The target is a DUF6979 family protein from Paenibacillus.

Target sequence: MKVKLRRKKGCPKNTFLGLFEEGLLKGIPSGNYTNSIKNKGYGLKAVKILFESNTEKDIKQRTLWKEVIGDQKIKYNSQMDVVLALWDEGMIRRSS

Starting minibinder sequence: MEELLRKLKNEELFEELKEYFPEPVEEISDPEEKKRILRAYKRAGKAAGDAEVGDNGVLIFVSDDSGFIAIYITIENGKLKMYALRLN

The predicted pose of the binder on its target:
Amino acid sequence: MKVKLRRKKGCPKNTFLGLFEEGLLKGIPSGNYTNSIKNKGYGLKAVKILFESNTEKDIKQRTLWKEVIGDQKIKYNSQMDVVLALWDEGMIRRSS
Amino acid sequence: MEELLRKLKNEELFEELKEYFPEPVEEISDPEEKKRILRAYKRAGKAAGDAEVGDNGVLIFVSDDSGFIAIYITIENGKLKMYALRLN
């Protein structure tokens, strides 16, 4: 029996593609890149929180994740790492 | 990798993206800004899957339940561009 060392699901992948899909990345066209509703939704909510809180430059991924999921019990799998990597460098824009 | 890059740079895919992308793109002429942008995408890509960085771009490989997607983020003539290709 082989031991699997690969990641199981593409949770952060679908968060990443969701940002592209909604046109939230400067200079990148919107499109249809993922069918995932949940992981795209986590990314979109994170972006909304970041813009609404404007002054929290050093928010950590775990803190942001808790704000995104609220009281839900959802396993963290790097979804906010993707968002914050792009946010920290100013690559995310407001939806128009 | 080089064969994939050749396919990704195919104008056919790029022309499709142009058709869907009316937003004006700000020119990126500052070398430090270019480095920051590519580093940001390398970090995001490594979080999402696997990423390789070159002089002018980042190639990102991600998988989903349906297969594999290659994403190439690059700066051409001072403009940020994205190419995406489903591999299956």
């Amino acid at each position: 029996m082989k031991v699997k060392l690969r990641r199981k699901k593409g949770c952060p992948k679908n968060t990443f593609l969701g940002l592209f899909e909604e046109g939230l990345l400067k200079g990148i066209p919107s499109g249809n890149y993922t069918n995932s509703i949940k992981n795209k939704g986590y990314g979109l909510k994170a972006v909304k929180i970041l813009f609404e809180s404007n002054t929290e430059k050093d928010i950590k991924q775990r803190t942001l994740w808790k704000e995104v999921i609220g009281d839900q019990k959802i396993k963290y799998n790097s979804q906010m790492d993707v968002v914050l990597a792009l946010w920290d460098e100013g690559m995310i824009r407001r939806s128009s | 990798m080089e064969e994939l890059l050749r396919k990704l740079k195919n104008e056919e895919l790029f022309e499709e993206l142009k058709e869907y992308f009316p937003e004006p793109v700000e020119e990126i002429s500052d070398p430090e800004e270019k480095k920051r942008i590519l580093r940001a995408y390398k970090r995001a890509g490594k979080a999402a899957g696997d990423a390789e960085v070159g002089d002018n771009g980042v190639l990102i490989f991600v998988s989903d339940d349906s297969g594999f997607i290659a994403i190439y983020i690059t700066i051409e003539n001072g403009k940020l561009k994205m190419y995406a290709l489903r591999l299956n």

All structures and binding changes described here were computed by a structure prediction model, and none was measured.

Round 1 changed the binder's Leu17 to Phe, Arg43 to Val and Ala48 to Tyr. Leu17 had no steady target contact, while in helix 3 Arg43 rested on the target's Ala85 and Ala48 on its Phe16. In terms of predicted binding, this was a large step backward from the starting design. No reliable pose emerged. Tyrosine may have been too bulky for alanine's place, though any of the three mutations could have been responsible.

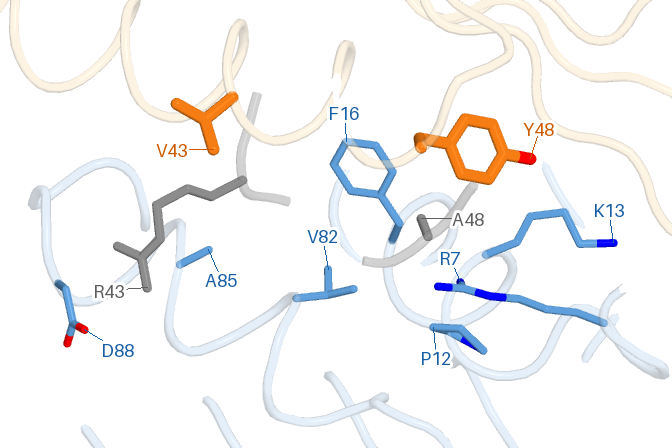
Ala48 to Tyr and Arg43 to Val, overlaid on the starting pose near target Phe16 and Ala85, with old side chains gray, new ones orange and target residues blue. Each close-up shows one of several predicted models, with close polar atoms joined by dashes; the discussion ignores those that don't recur across predictions.

Round 2 changed Ala47 to Ile, Val62 to Leu and Met82 to Ile. Ala47 had touched target Asp81 and Val82, Val62 in strand 3 had touched Lys13, and Met82 in strand 5 had met Phe20 and Tyr33. The variant improved predicted binding and became the working design.

The pose shifted. Ile47 kept alanine's partners, Leu62 reached target Phe16, Leu17 and Phe20, and Ile82 only grazed target Ile28. The binder's Asp50 also gained a salt bridge to target Arg6. Leucine's longer reach into a hydrophobic patch plausibly helped, but its contribution was not isolated.

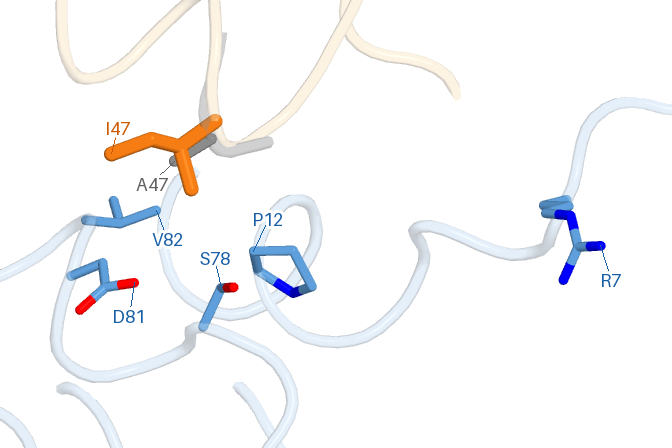
Ala47 to Ile beside target Asp81 and Val82.

Round 3 changed Arg43 to Asn and Ala44 to Val. Arg43 lay against target Ala85, and Ala44 against Phe16 and Leu86. With these mutations in the binder, predicted affinity fell sharply. The binder adopted a different pose in which neither new residue held a steady contact. Branched valine may have crowded a close fit, or asparagine may have lacked arginine's reach.

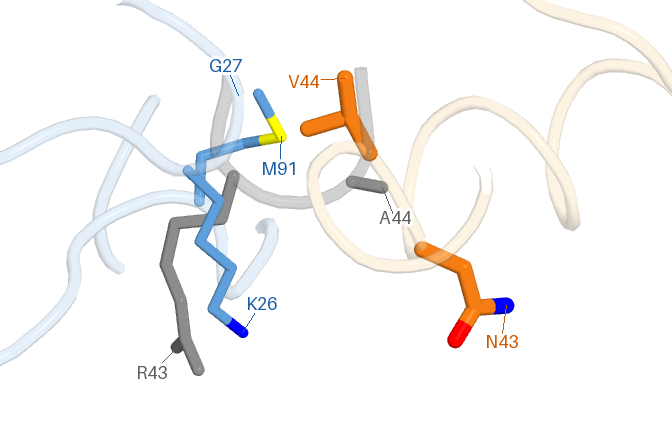
Ala44 to Val and Arg43 to Asn, with the old binder overlaid on the new pose and target Lys26, Gly27 and Met91 drawn.

Round 4 changed Ala44 to Gly, Ala48 to Tyr and Asp50 to Ile. Both alanines touched target Phe16, and Asp50, in strand 2, paired with Arg6. For modelled binding, this was a major setback, and no dependable pose was found. Glycine removes a packing methyl group and tends to loosen helices, while tyrosine again added bulk where little room may have existed.

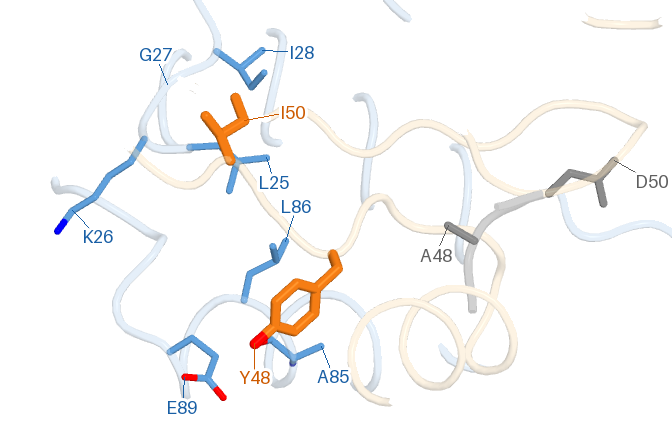
Asp50 to Ile and Ala48 to Tyr on the earlier pose, with target Ile28, Ala85 and Leu86 among the residues drawn.

Round 5 changed Arg36 to Tyr, Arg39 to Lys and Arg43 to Lys, all in helix 3. The first two arginines contacted target Glu89, Arg39 through a salt bridge, and the third contacted Ala85. The variant greatly reduced predicted binding and could not be placed with confidence. Lysine keeps the charge but lacks arginine's broad, hydrogen-bonding tip, so charge alone may not have sufficed. The tyrosine could equally have been at fault.

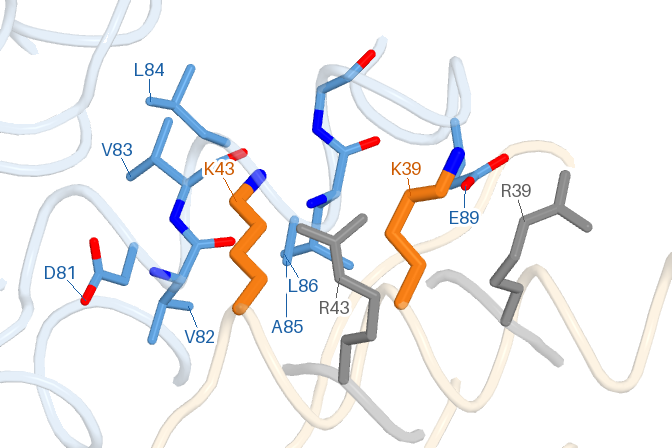
Arg43 to Lys and Arg39 to Lys on the earlier pose, near target Ala85 and Glu89.

Round 6 changed Glu2 to Tyr and Arg36 to Glu. Glu2, in helix 1, had no steady target contact, whereas Arg36 leaned on target Glu89. Expected affinity dropped steeply, leaving no trustworthy pose. Repulsion between the new glutamate and Glu89 seemed the likeliest cause.

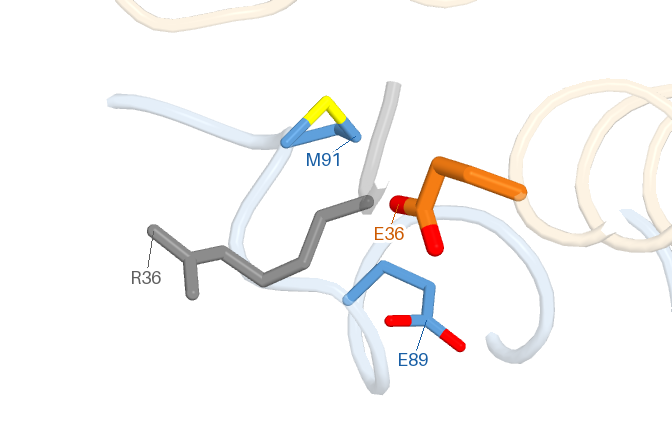
Arg36 to Glu on the earlier pose, near target Glu89 and Met91.

Round 7 changed Arg39 to Ser, Asp50 to Tyr and Leu62 to Phe. The first two formed salt bridges with target Glu89 and Arg6, respectively, and Leu62 sat against Phe16, Leu17 and Phe20. In predicted binding, the variant fell far behind the working design. Its placement was uncertain. Two charge pairs had been removed at once, and a rigid ring may have fitted poorly in leucine's space.

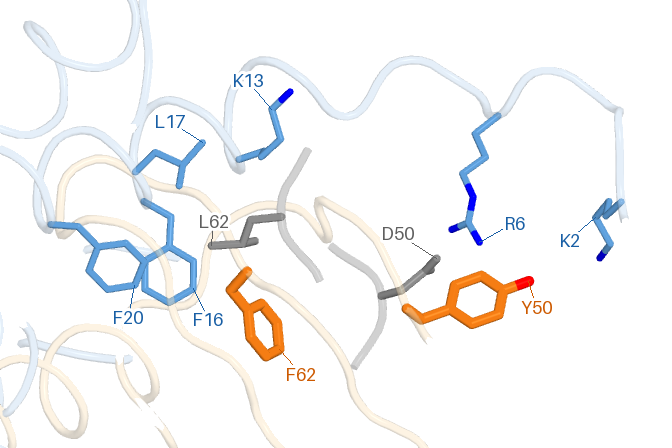
Asp50 to Tyr and Leu62 to Phe on the earlier pose, near target Arg6, Phe16, Leu17 and Phe20.

Round 8 changed Ala40 to Trp, Arg43 to Val and Asp64 to Glu. Ala40 nestled against target Leu86, Glu89 and Met91, Arg43 touched Ala85, and Asp64 brushed several residues, including Lys13 and Tyr33. The effect on computed binding was a large reduction, with no convincing pose. Tryptophan probably overfilled the space that alanine had occupied.

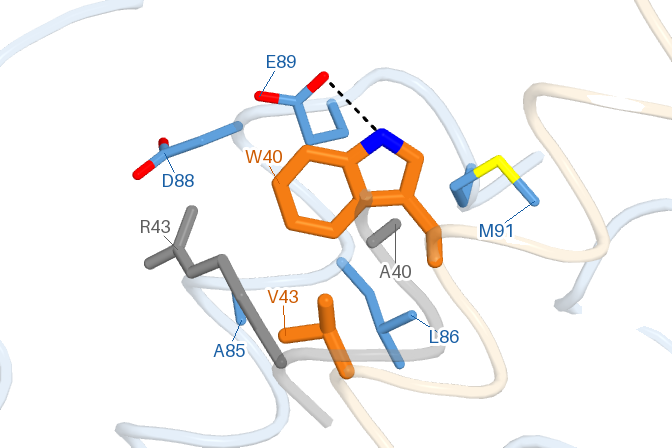
Ala40 to Trp and Arg43 to Val near target Ala85, Leu86, Glu89 and Met91.

Round 9 changed Leu8 to Phe in helix 1 and Glu52 to Phe in strand 2. Neither original residue had a steady target contact. With both mutations in place, predicted affinity fell. The phenylalanines found no steady partners either, but the pose shifted, and the binder lost Tyr41's contact with target Phe16, Arg43's with Ala85 and Asp50's salt bridge to Arg6. The effect was presumably indirect, perhaps through the binder's own packing.

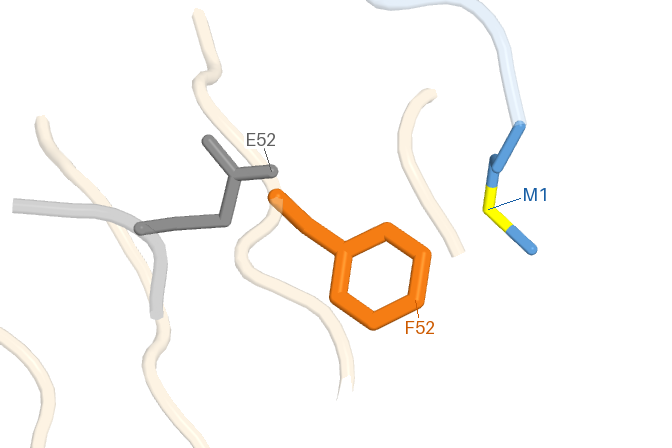
Glu52 to Phe, with the old binder overlaid on the new pose and target Met1 drawn.

Round 10 changed Tyr41 to Glu, Ile47 to Met and Ile69 to Glu. Tyr41, in helix 3, contacted target Phe16, Phe20 and Leu86 and hydrogen-bonded to the Lys26 backbone. Ile47 touched target Asp81 and Val82, and Ile69, in strand 4, touched Tyr33. In terms of modelled binding, this was a long step backward, and no pose was credible. Burying two carboxylates against hydrophobic side chains was probably costly.

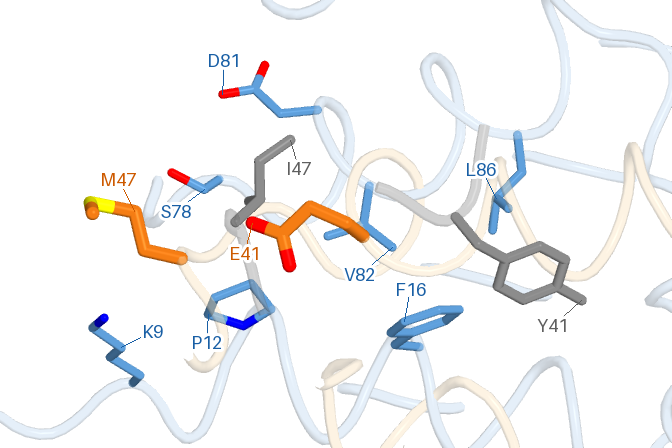
Tyr41 to Glu and Ile47 to Met on the earlier pose, near target Phe16, Asp81, Val82 and Leu86.

Round 11 changed Asp50 to Asn and Ile69 to Met, at residues that contacted target Arg6 and Tyr33, respectively. The variant cut predicted binding severely and gave no reliable pose. Asparagine cannot form a salt bridge and methionine is longer than isoleucine, but such modest changes did not clearly explain so large a loss.

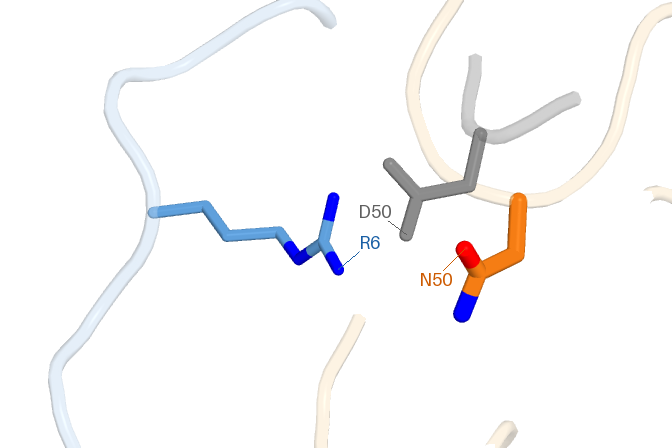
Asp50 to Asn on the earlier pose, beside target Arg6.

Round 12 changed Ala48 to Glu, Leu62 to Phe and Asp64 to Glu. Ala48 and Leu62 both touched target Phe16, while Asp64 made only glancing contacts. Expected affinity plunged, and the binder could not be confidently positioned. Like tyrosine earlier, glutamate may have been too large for position 48, and it also brought a charge next to Phe16.

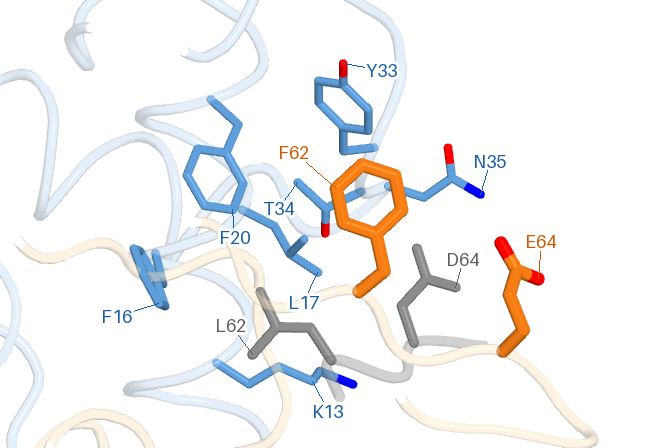
Leu62 to Phe and Asp64 to Glu on the earlier pose, near target Lys13, Phe16, Phe20 and Tyr33.

Round 13 changed Val25 to Thr and Lys46 to Glu. Val25, in strand 1, skimmed target Gly27 and Ile28, and Lys46, in helix 3, had no steady contact. In terms of predicted binding, this was an improvement, and the variant became the working design.

Thr25 settled against target Gly27 and hydrogen-bonded to its backbone, while Glu46 had no steady partner. Threonine keeps valine's shape and adds a hydroxyl, which likely suited this exposed loop backbone. The binder's Glu26 gained contact with target Lys26. Tyr41 lost contact with target Phe20, and Asp50 lost its salt bridge, so that bridge was apparently dispensable here.

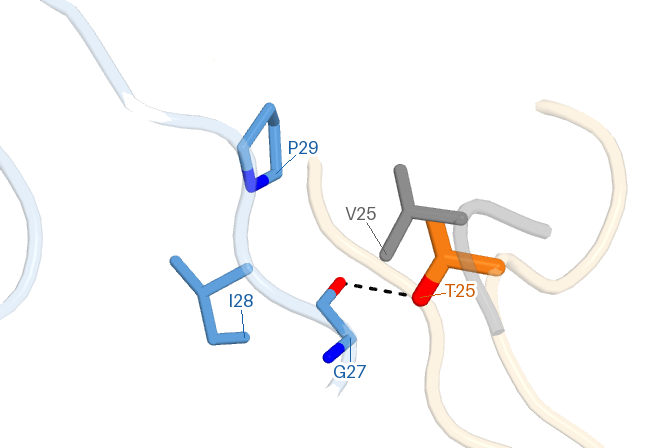
Val25 to Thr beside target Gly27, Ile28 and Pro29.

Round 14 changed Leu8 to Ile and Thr25 to Asn. Leu8 had no steady target contact, and Thr25 held the hydrogen bond to target Gly27. The variant greatly weakened computed binding, and no dependable pose remained. Asparagine can also hydrogen-bond, but it lacks the strand-favoring branch that valine and threonine share. The mutation at position 8 may also have disturbed the fold.

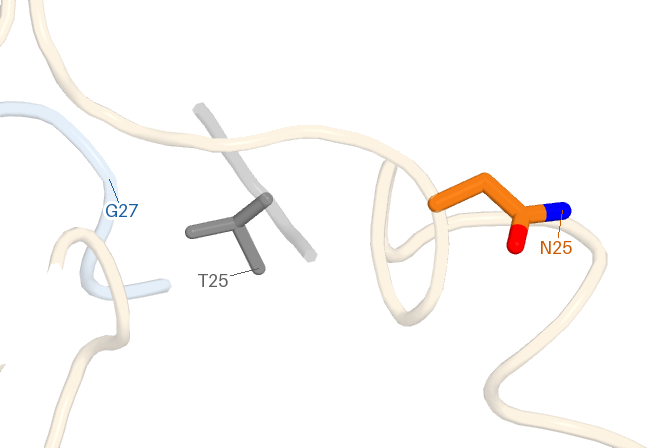
Thr25 to Asn on the earlier pose, beside target Gly27.

Round 15 changed Gly45 to Ala, Asp65 to Pro and Ile69 to Thr. Gly45, in helix 3, grazed target Phe16, Asp65 sat in a loop without steady contacts, and Ile69 touched target Phe20 and Tyr33. With these mutations, predicted affinity rose, and the variant became the working design.

Thr69 kept both partners and added target Leu17. The binder's Tyr41 gained target Ile28, and its Arg86 hydrogen-bonded to the Tyr33 backbone. Compact threonine may have allowed a closer approach than isoleucine, glutamate or methionine. Ala45 and Pro65 made no steady contacts but could have stiffened the helix and loop, so the credit could not be assigned.

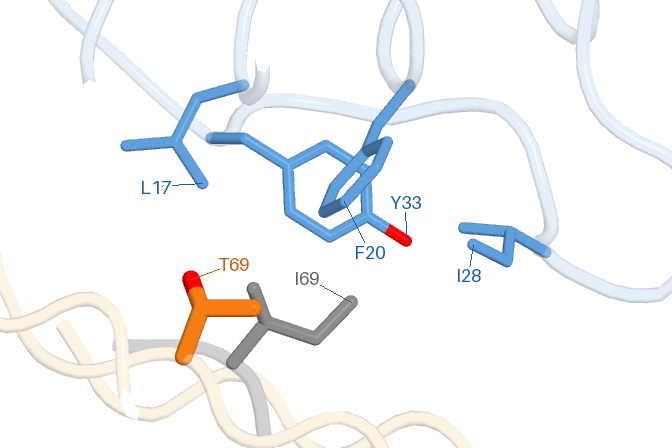
Ile69 to Thr among target Leu17, Phe20, Ile28 and Tyr33.

Round 16 changed Tyr41 to Asp and Leu62 to Glu. Tyr41 contacted target Phe16, Ile28 and Leu86, and Leu62 contacted Lys13, Phe16, Leu17 and Phe20. For predicted binding, this was a large step down, with no trustworthy pose. As in round 10, acidic groups facing a hydrophobic surface were the likely cause.

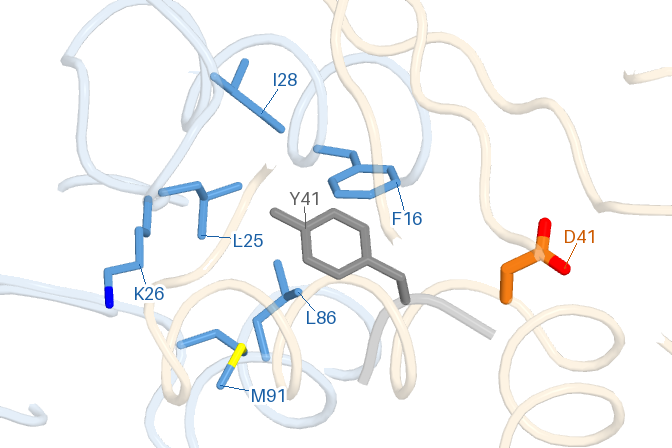
Tyr41 to Asp on the earlier pose, near target Phe16, Ile28 and Leu86.

The best design was the one from round 15, which carried the mutations of rounds 2, 13 and 15. Its interface was modelled with confidence, and its predicted binding was far better than that of the starting design.

Final sequence: MEELLRKLKNEELFEELKEYFPEPTEEISDPEEKKRILRAYKRAAEIAGDAEVGDNGVLIFLSDPSGFTAIYITIENGKLKIYALRLN

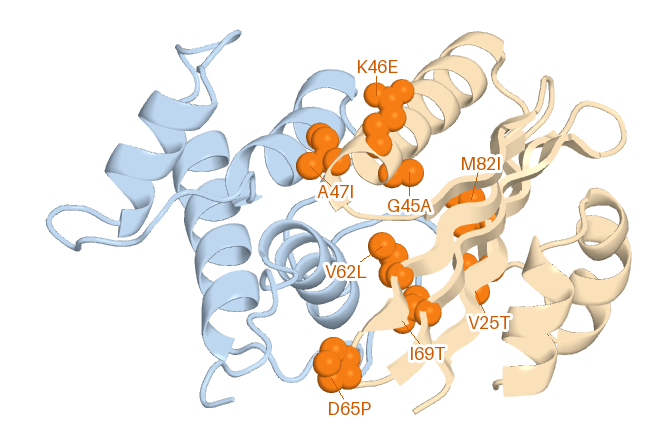
The final complex, with the target pale blue, the binder pale orange and side chains that differ from the start as orange spheres.

Because mutations always came in groups, the lessons for single positions remained inferences. The predictions favored covering the target's hydrophobic Phe16, Leu17, Phe20 and Leu86 with the binder's aromatic Tyr41, aliphatic Leu62 and small alanines at 40, 44 and 48. Nearby, they favored Ile47 against target Val82 and compact Thr69 against Tyr33.

At the edges, they favored binder arginines at 36 and 39 beside target Glu89 and at 43 over Ala85, with hydrogen bonds from Thr25, Ser63 and Arg86 to target Gly27, Lys13 and Tyr33, respectively. They disfavored acidic residues on the hydrophobic patch or beside Glu89, bulk in place of the close-packed alanines, phenylalanine at 62, and replacement of the helix 3 arginines, even with lysine.